# Shaping a minibinder against RsmD

The target was RsmD from Isosphaeraceae, a methyltransferase that modifies guanine 966 of 16S ribosomal RNA.

Target sequence: MRIIAGQRRGHKFDGPKGRTTRPTSDLVREAIFNILRDAVEGREVLDLFAGTGALGLEALSRGAARALFVERDRDHAALIRRNLATLRFEDRGTVLLTDAYRWARAYEPPEEEPVIVFLDPPYREYEKHADRLRELLSSLIAKLPRGSILVAESDRAFGTPALPEPERWDIRRYGGTQVALRTIE

The site spanned several β-strands, with their neighbouring loops and helices. The binder had 93 residues.

Starting binder sequence: MLSNLSGQAAKLKGLPKDAQEKFLFVLAEVFFHMNGRGKVSLKRLKRFEKKIKKAIEEVKKLKDVSEKQKKDAIELLEKVLKEVQKRIKEKEQ

Predicted complex (target, then binder):
């Protein structure tokens, strides 16, 4: 996998089991950040369901002030920590080994400082647990400060049922992937 | 440094699981905002101070936890509290 733009443009980082990420994943990541543009600069970033940390790491490279990576899998959490070290982002990245639903329930956002939240749960989570994701997204929408941005990445077929008030999301599709963005008003 | 959250979290393992998670979330929030250069508002630092002080009092009240386990957790939380208080003092000058 590689960083697409910013401070660490072109630098590689590890994917699961040491495999490189396929070009479509890089393409979707590029598309997300092309939509976000300057909103990333100086922003606090939360990477929920972080996986390899690709979204949070890209945000850091593009000038995010700091990133929190929430990952329930011990091996993935260790992988994110190694990737932070490889990219020299240890001073701006925090890795939390926990369940994203539990963390989000307890999370108390800043009152006035907008954040960017990435939600890229596994395909099965959208398919099997859309109601849980909808509840999580509804909770974040209710408590995030004005100007915050939610970015939900999903499979094209299963993503929309998890979105509360789907008409309020900017929904983009890139091959088999759906990206839904919502700015908190 | 505040960059070693998982190493610091090991000091909470003697507590009940719900307390471990609760205090880990407090620490994670503090570490998340205290890492790097200080763009943390005074209002936010005071909120962190309040949360950490509350966590210390909750540890003192835990049942079925050894004095050593309480001491280890309180020492950790006090270390973090001191760092937060240092930043509050710096911003108030």
């Amino acid at each position: 996998m590689r960083i697409i733009a910013g401070q660490r443009r072109g630098h590689k980082f590890d994917g699961p089991k040491g495999r490189t990420t396929r070009p479509t994943s890089d393409l979707v990541r590029e598309a997300i950040f092309n939509i976000l543009r300057d909103a990333v600069e100086g922003r606090e970033v939360l990477d929920l369901f972080a996986g390899t940390g690709a979204l949070g790491l890209e945000a850091l490279s593009r000038g995010a002030a700091r990133a929190l990576f929430v990952e329930r899998d011990r091996d993935h959490a260790a992988l994110i920590r190694r990737n932070l070290a490889t990219l020299r982002f240890e001073d701006r990245g925090t890795v939390l080994l926990t369940d994203a639903y539990r963390w989000a329930r307890a999370y108390e956002p800043p009152e006035e400082e907008p954040v960017i939240v990435f939600l890229d749960p596994p395909y099965r989570e959208y398919e099997k647990h859309a109601d849980r994701l909808r509840e999580l997204l509804s909770s974040l929408i209710a408590k995030l400060p004005r100007g915050s941005i939610l970015v939900a990445e999903s499979d094209r077929a299963f993503g929309t049922p998890a979105l509360p008030e789907p008409e309020r999301w900017d929904i983009r599709r890139y091959g088999g992937t759906q990206v839904a963005l919502r700015t908190i008003e | 440094m505040l960059s070693n959250l998982s190493g610091q979290a090991a000091k909470l393992k003697g507590l009940p699981k719900d307390a471990q998670e609760k205090f880990l979330f407090v620490l994670a929030e503090v570490f998340f905002h205290m890492n790097g250069r200080g763009k943390v508002s005074l209002k936010r630092l005071k909120r962190f101070e309040k949360k950490i002080k509350k966590a210390i009092e909750e540890v003192k009240k835990l049942k079925d936890v050894s004095e050593k386990q309480k001491k280890d957790a309180i020492e950790l939380l006090e270390k973090v509290l001191k760092e937060v208080q240092k930043r509050i003092k710096e911003k108030e000058q």

Binding was never measured, and every structure and outcome here is a computational prediction.

At the start, the binder's second helix laid Leu24, Phe25, Ala28 and Phe32 against the target, while its third helix formed salt bridges with target glutamates. Each step altered the best design so far, called the incumbent, and was judged against it.

## The second helix and its adjoining loop

Step 1, Glu29His, lowered predicted affinity. Binder Glu29 had only grazed target Glu108, and the variant could not be placed reliably, so the contacts did not explain the loss.

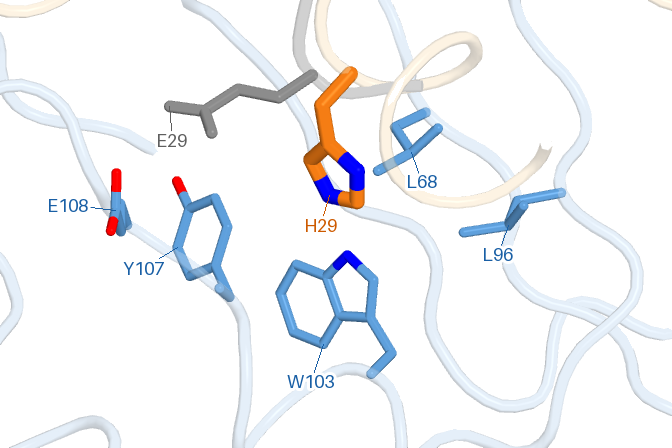
Glu29His near target Trp103, Tyr107 and Glu108, with the old side chain gray, the new one orange and target residues blue. These views use one predicted model apiece and draw its polar contacts as dashes; a bond that most other predictions lack is treated as absent in the text.

In step 2, with Phe31Tyr + Phe32Lys + Arg44Lys in place, modelled binding was far weaker. Binder Phe32 had rested against target Glu44, Leu46, Arg66, Ala67 and Leu68, whereas Phe31 had merely brushed Thr94 and Arg44 had paired with Glu44. No dependable complex emerged. A charged lysine among the leucines was a plausible cause, but it was not tested alone.

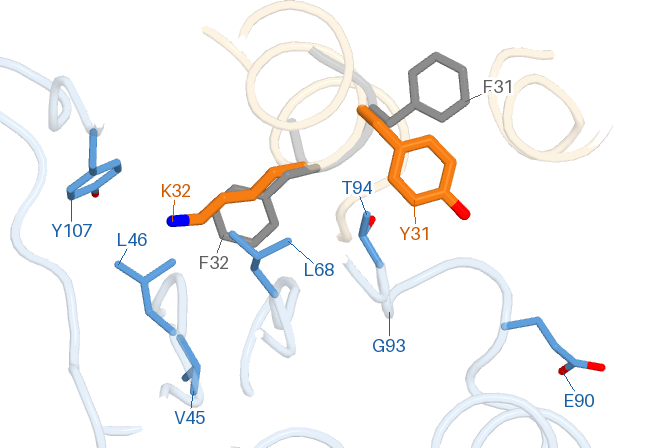
Phe31Tyr + Phe32Lys, overlaid on the earlier pose, with target Leu46, Leu68 and Thr94.

The Asn35Asp variant of step 3 was predicted to be a far weaker binder. Asn35, in the binder's loop, had lightly touched target Arg66 and Asp91. Aspartate may have repelled Asp91, although the variant's position was too uncertain to show this.

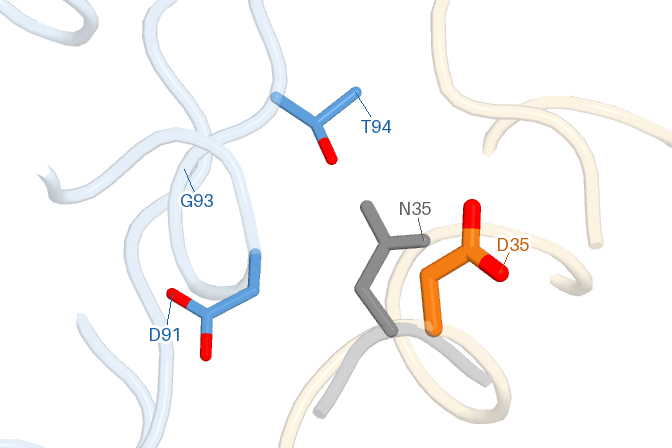
Asn35Asp with target Asp91, Gly93 and Thr94.

## The third helix and the acidic edge

For step 4, Arg44Glu, the computed verdict was essentially unchanged binding. Binder Arg44 had formed a salt bridge with target Glu44 and leaned on Pro110, while glutamate only skimmed Pro110 and Glu111. Tolerance of a charge reversal suggested that this bridge contributed little overall.

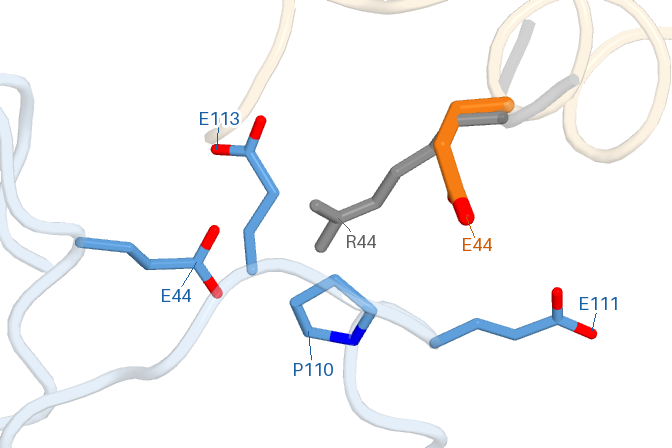
Arg44Glu with target Glu44, Pro110 and Glu111.

In step 5, Lys43Arg was expected to bind about as tightly as the incumbent. Both side chains formed a salt bridge with target Glu111, so either positive group seemed to serve. The starting design remained the incumbent.

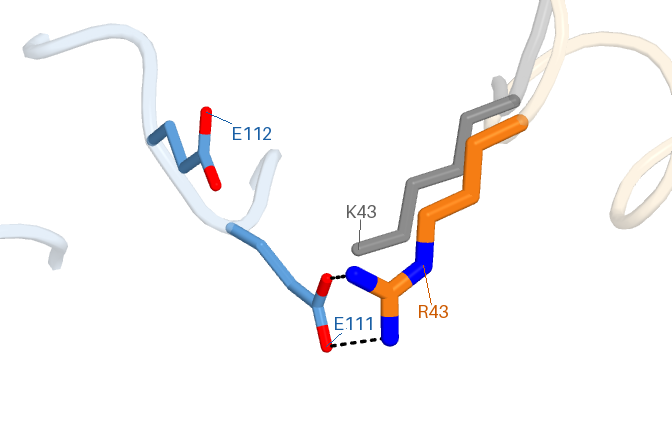
Lys43Arg with target Glu111 and Glu112.

## The two phenylalanine sites

In silico, step 6, Phe25Lys, sharply reduced affinity. The binder's ring had nestled among target Leu96, Thr98, Arg102, Trp103 and Ala106, and the variant had no credible pose. Lysine probably lacked the broad nonpolar face this patch needed, and it would also bring positive charge near Arg102.

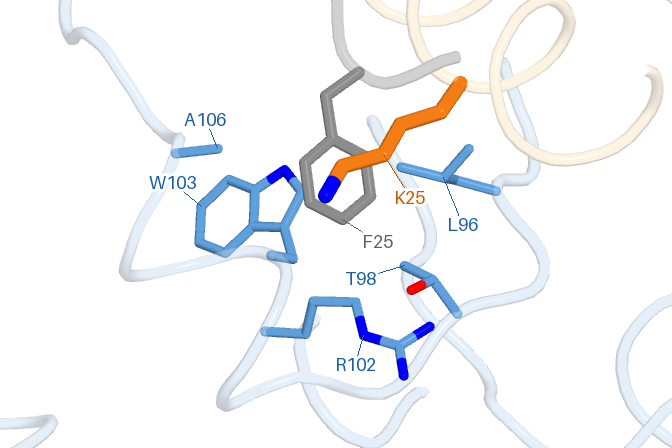
Phe25Lys with target Leu96, Thr98, Arg102, Trp103 and Ala106.

With Phe32Met in place in step 7, predicted binding was stronger, and the variant became the incumbent. Methionine retained packing against target Glu44, Arg66, Ala67 and Leu68, but lost the Leu46 contact and the backbone hydrogen bond to Arg66. Binder His33 now packed against Arg66. A flexible, nonpolar side chain may have allowed its neighbour to settle closer.

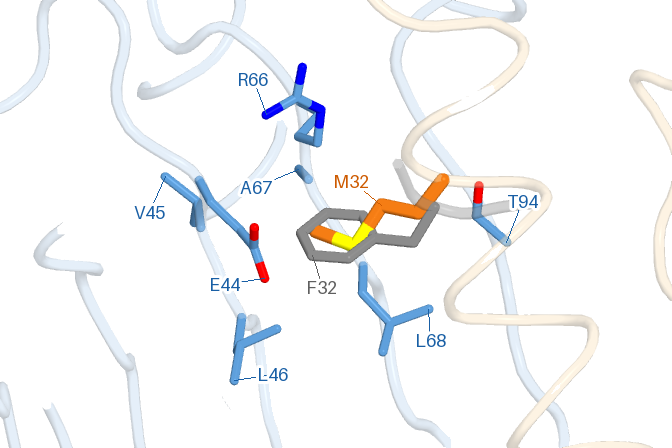
Phe32Met with target Glu44, Leu46, Arg66, Ala67 and Leu68.

## Around the central patch

Step 8, Ser6Ala + Leu24Tyr + Arg44Tyr, gave a far weaker binder in the model. Ala6 gave up a faint contact with target Arg81, and Tyr24 lay against Leu96 as leucine had. Tyr44 kept the Pro110 contact and reached Glu113, but lost the bridge to target Glu44. Binder Arg37 also lost its backbone hydrogen bond to Arg66. Given step 4, the missing bridge alone seemed an unlikely explanation.

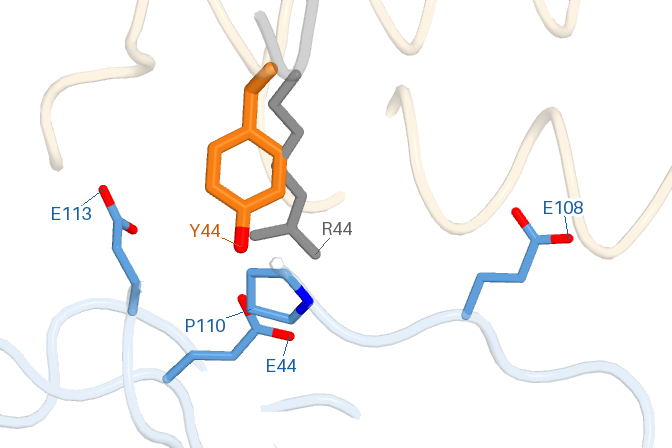
Arg44Tyr with target Glu44, Glu108, Pro110 and Glu113.

For step 9, Glu29Lys + Arg37Pro + Arg47Gln, the prediction was greatly weakened binding, with no trustworthy arrangement of the chains. Binder Glu29 had been marginal, but Arg37 had packed against target Arg92 and bonded through its backbone to Arg66, and Arg47 had hydrogen-bonded to the backbone of Pro109. Proline could have distorted the loop, and the shorter glutamine might not have reached its partner. Their effects could not be separated.

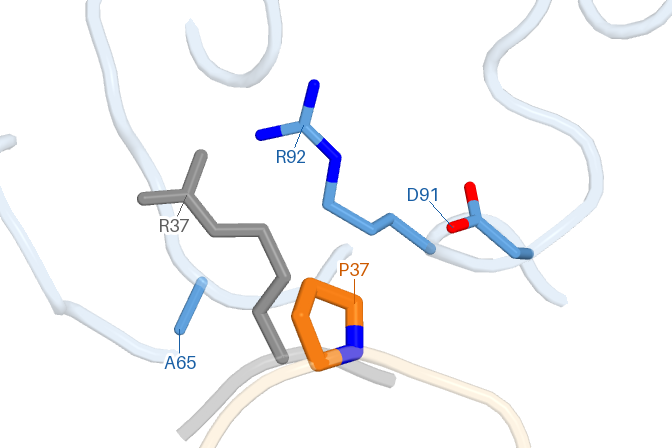
Arg37Pro with target Ala65, Asp91 and Arg92.

In step 10, His33Tyr + Glu57Lys was expected to bind far more tightly, and it became the incumbent. Tyr33 kept histidine's packing against target Arg66 but not its hydrogen bond to Glu44, and binder position 57 made no lasting contact with either side chain. Binder Gly36 lost its backbone bond to Asp91, while binder Arg44 came near the similarly charged Arg66. These contacts did not account for the gain. A larger ring against arginine, or extra positive charge toward an acidic site, might have helped, but neither change was isolated.

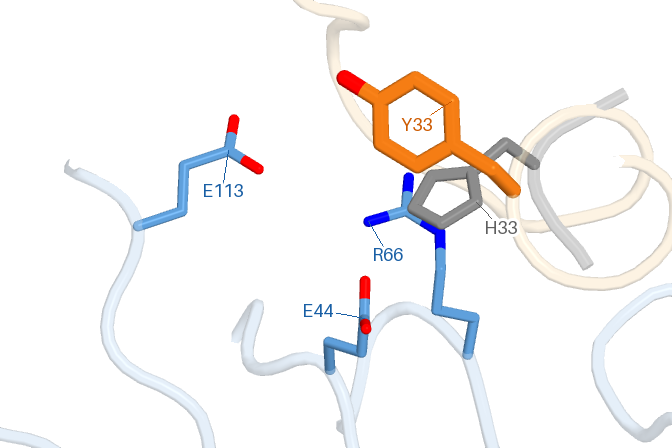
His33Tyr with target Glu44, Arg66 and Glu113.

Step 11, Asn4Asp + Met32Phe + Phe48Met, raised affinity in silico and was carried forward. Binder positions 4 and 48 had no steady target contact before or after. Phe32 covered the same residues that methionine had by then reached, including target Leu46, and restored the backbone bond to Arg66.

Elsewhere, binder Tyr33 gained a hydrogen bond to target Glu44, and Met1 packed against Asp91. Binder Arg44 moved away from Arg66, but its bridge to Glu44 was lost, as was one between Arg37 and Asp91. Binder Glu29 approached the like charge of Glu108. Since methionine had been favored in step 7, the preference at position 32 may have depended on its surroundings, or the accompanying changes may have supplied the gain.

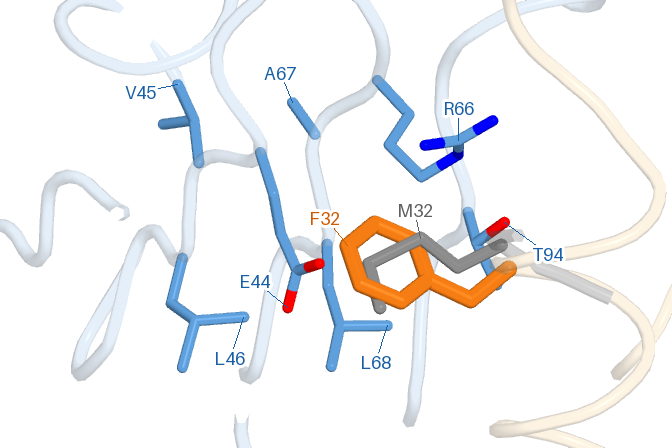
Met32Phe with target Glu44, Leu46, Arg66, Ala67 and Leu68.

## The helix face and its flanks

With Phe25Val + Phe32Ser in place in step 12, computed binding was far weaker and no reliable pose was found. The binder's rings had covered the patches around target Trp103 and Leu68. Small valine and polar serine probably left both poorly filled.

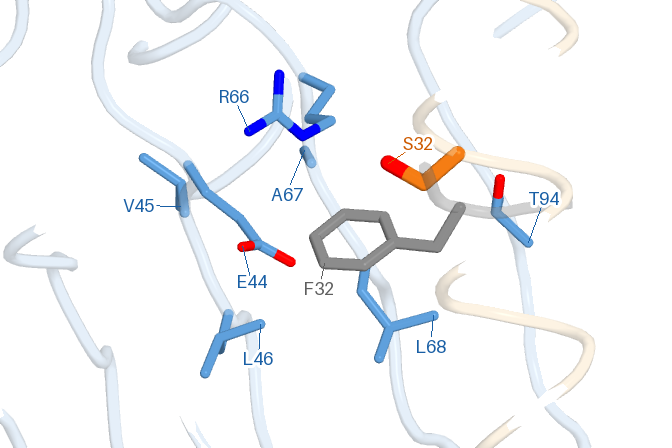
Phe32Ser with target Glu44, Leu46, Arg66, Ala67 and Leu68.

The Glu29Phe + Gly36Asn variant of step 13 was predicted to be a much weaker binder, and its placement was uncertain. It removed the binder's negative charge near target Glu108, but also replaced Gly36, whose backbone was again hydrogen-bonded to that of Asp91. The loop may have needed glycine's conformational freedom, though position 29 had also resisted change in step 1.

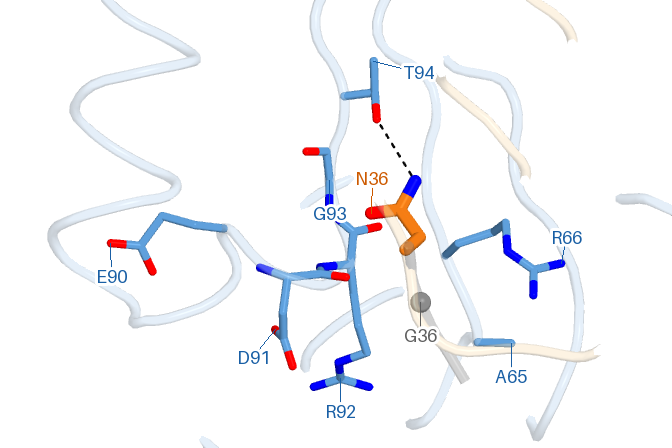
Gly36Asn with target Arg66, Asp91 and Arg92.

For step 14, Phe25Asp + Phe32Leu + Gly38Tyr, the model again called binding far weaker and gave no convincing complex. Both binder rings were gone, and a bulky residue replaced a loop glycine that had just touched target Arg66. Aspartate in the largely nonpolar Trp103 patch was a likely liability, so leucine at position 32 could not be judged on its own.

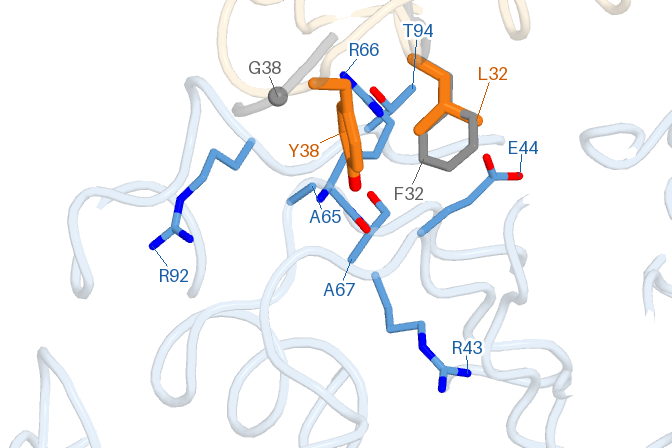
Phe32Leu + Gly38Tyr, overlaid on the earlier pose, with target Glu44, Arg66 and Ala67.

In step 15, Ala28Asn + Arg44Lys + Val65Met was expected to bind far more weakly. Asn28 still touched target Leu96, but binder Leu24 lost that contact, Phe25 lost Thr98, and Met1 lost Asp91. Lys44 kept arginine's hydrogen bond to the backbone of Glu108 but not to that of Pro109. Binder position 65 stayed out of steady contact. The larger, polar asparagine may have pushed the helix away from Leu96, though it was not tested alone.

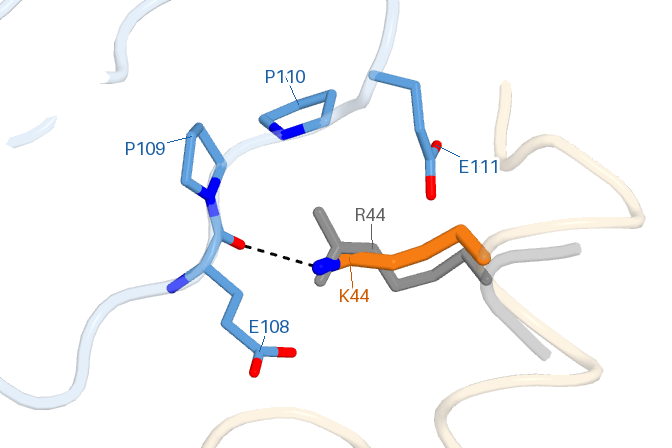
Arg44Lys with target Glu108, Pro109, Pro110 and Glu111.

## What the target favors

The best design came from step 11 and carried Asn4Asp + His33Tyr + Phe48Met + Glu57Lys, with Phe32 restored. Its interface was modelled with confidence, and its predicted binding was far stronger than that of the starting design.

Final binder sequence: MLSDLSGQAAKLKGLPKDAQEKFLFVLAEVFFYMNGRGKVSLKRLKRMEKKIKKAIKEVKKLKDVSEKQKKDAIELLEKVLKEVQKRIKEKEQ

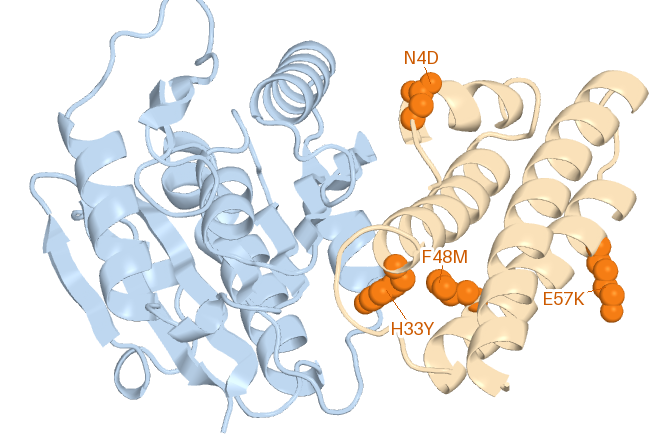
The whole final complex, with the target pale blue, the binder pale orange and side chains that differ from the start as orange spheres.

The predictions favored a nonpolar face on the binder's second helix. This meant phenylalanine at position 25 beside target Trp103, phenylalanine or methionine at 32 over Leu68, and leucine at 24 with a small alanine at 28 against Leu96. Tyrosine at 33, lying against target Arg66, belonged to the most improved variant, together with Lys57.

In the binder's loop, the models favored keeping Asn35, Gly36 and Arg37, whose backbones bonded to target Ala65, Arg66 and Asp91. On the third helix, positive residues at 43, 47 and 51 complemented target Glu108 and Glu111, while the charge at binder position 44 appeared dispensable.

The clearest things to avoid, by these predictions, were lysine at 25, aspartate at 35 and histidine at 29. Evidence from combined changes also argued, less firmly, against small or charged replacements for either phenylalanine, and against proline or added bulk in the loop.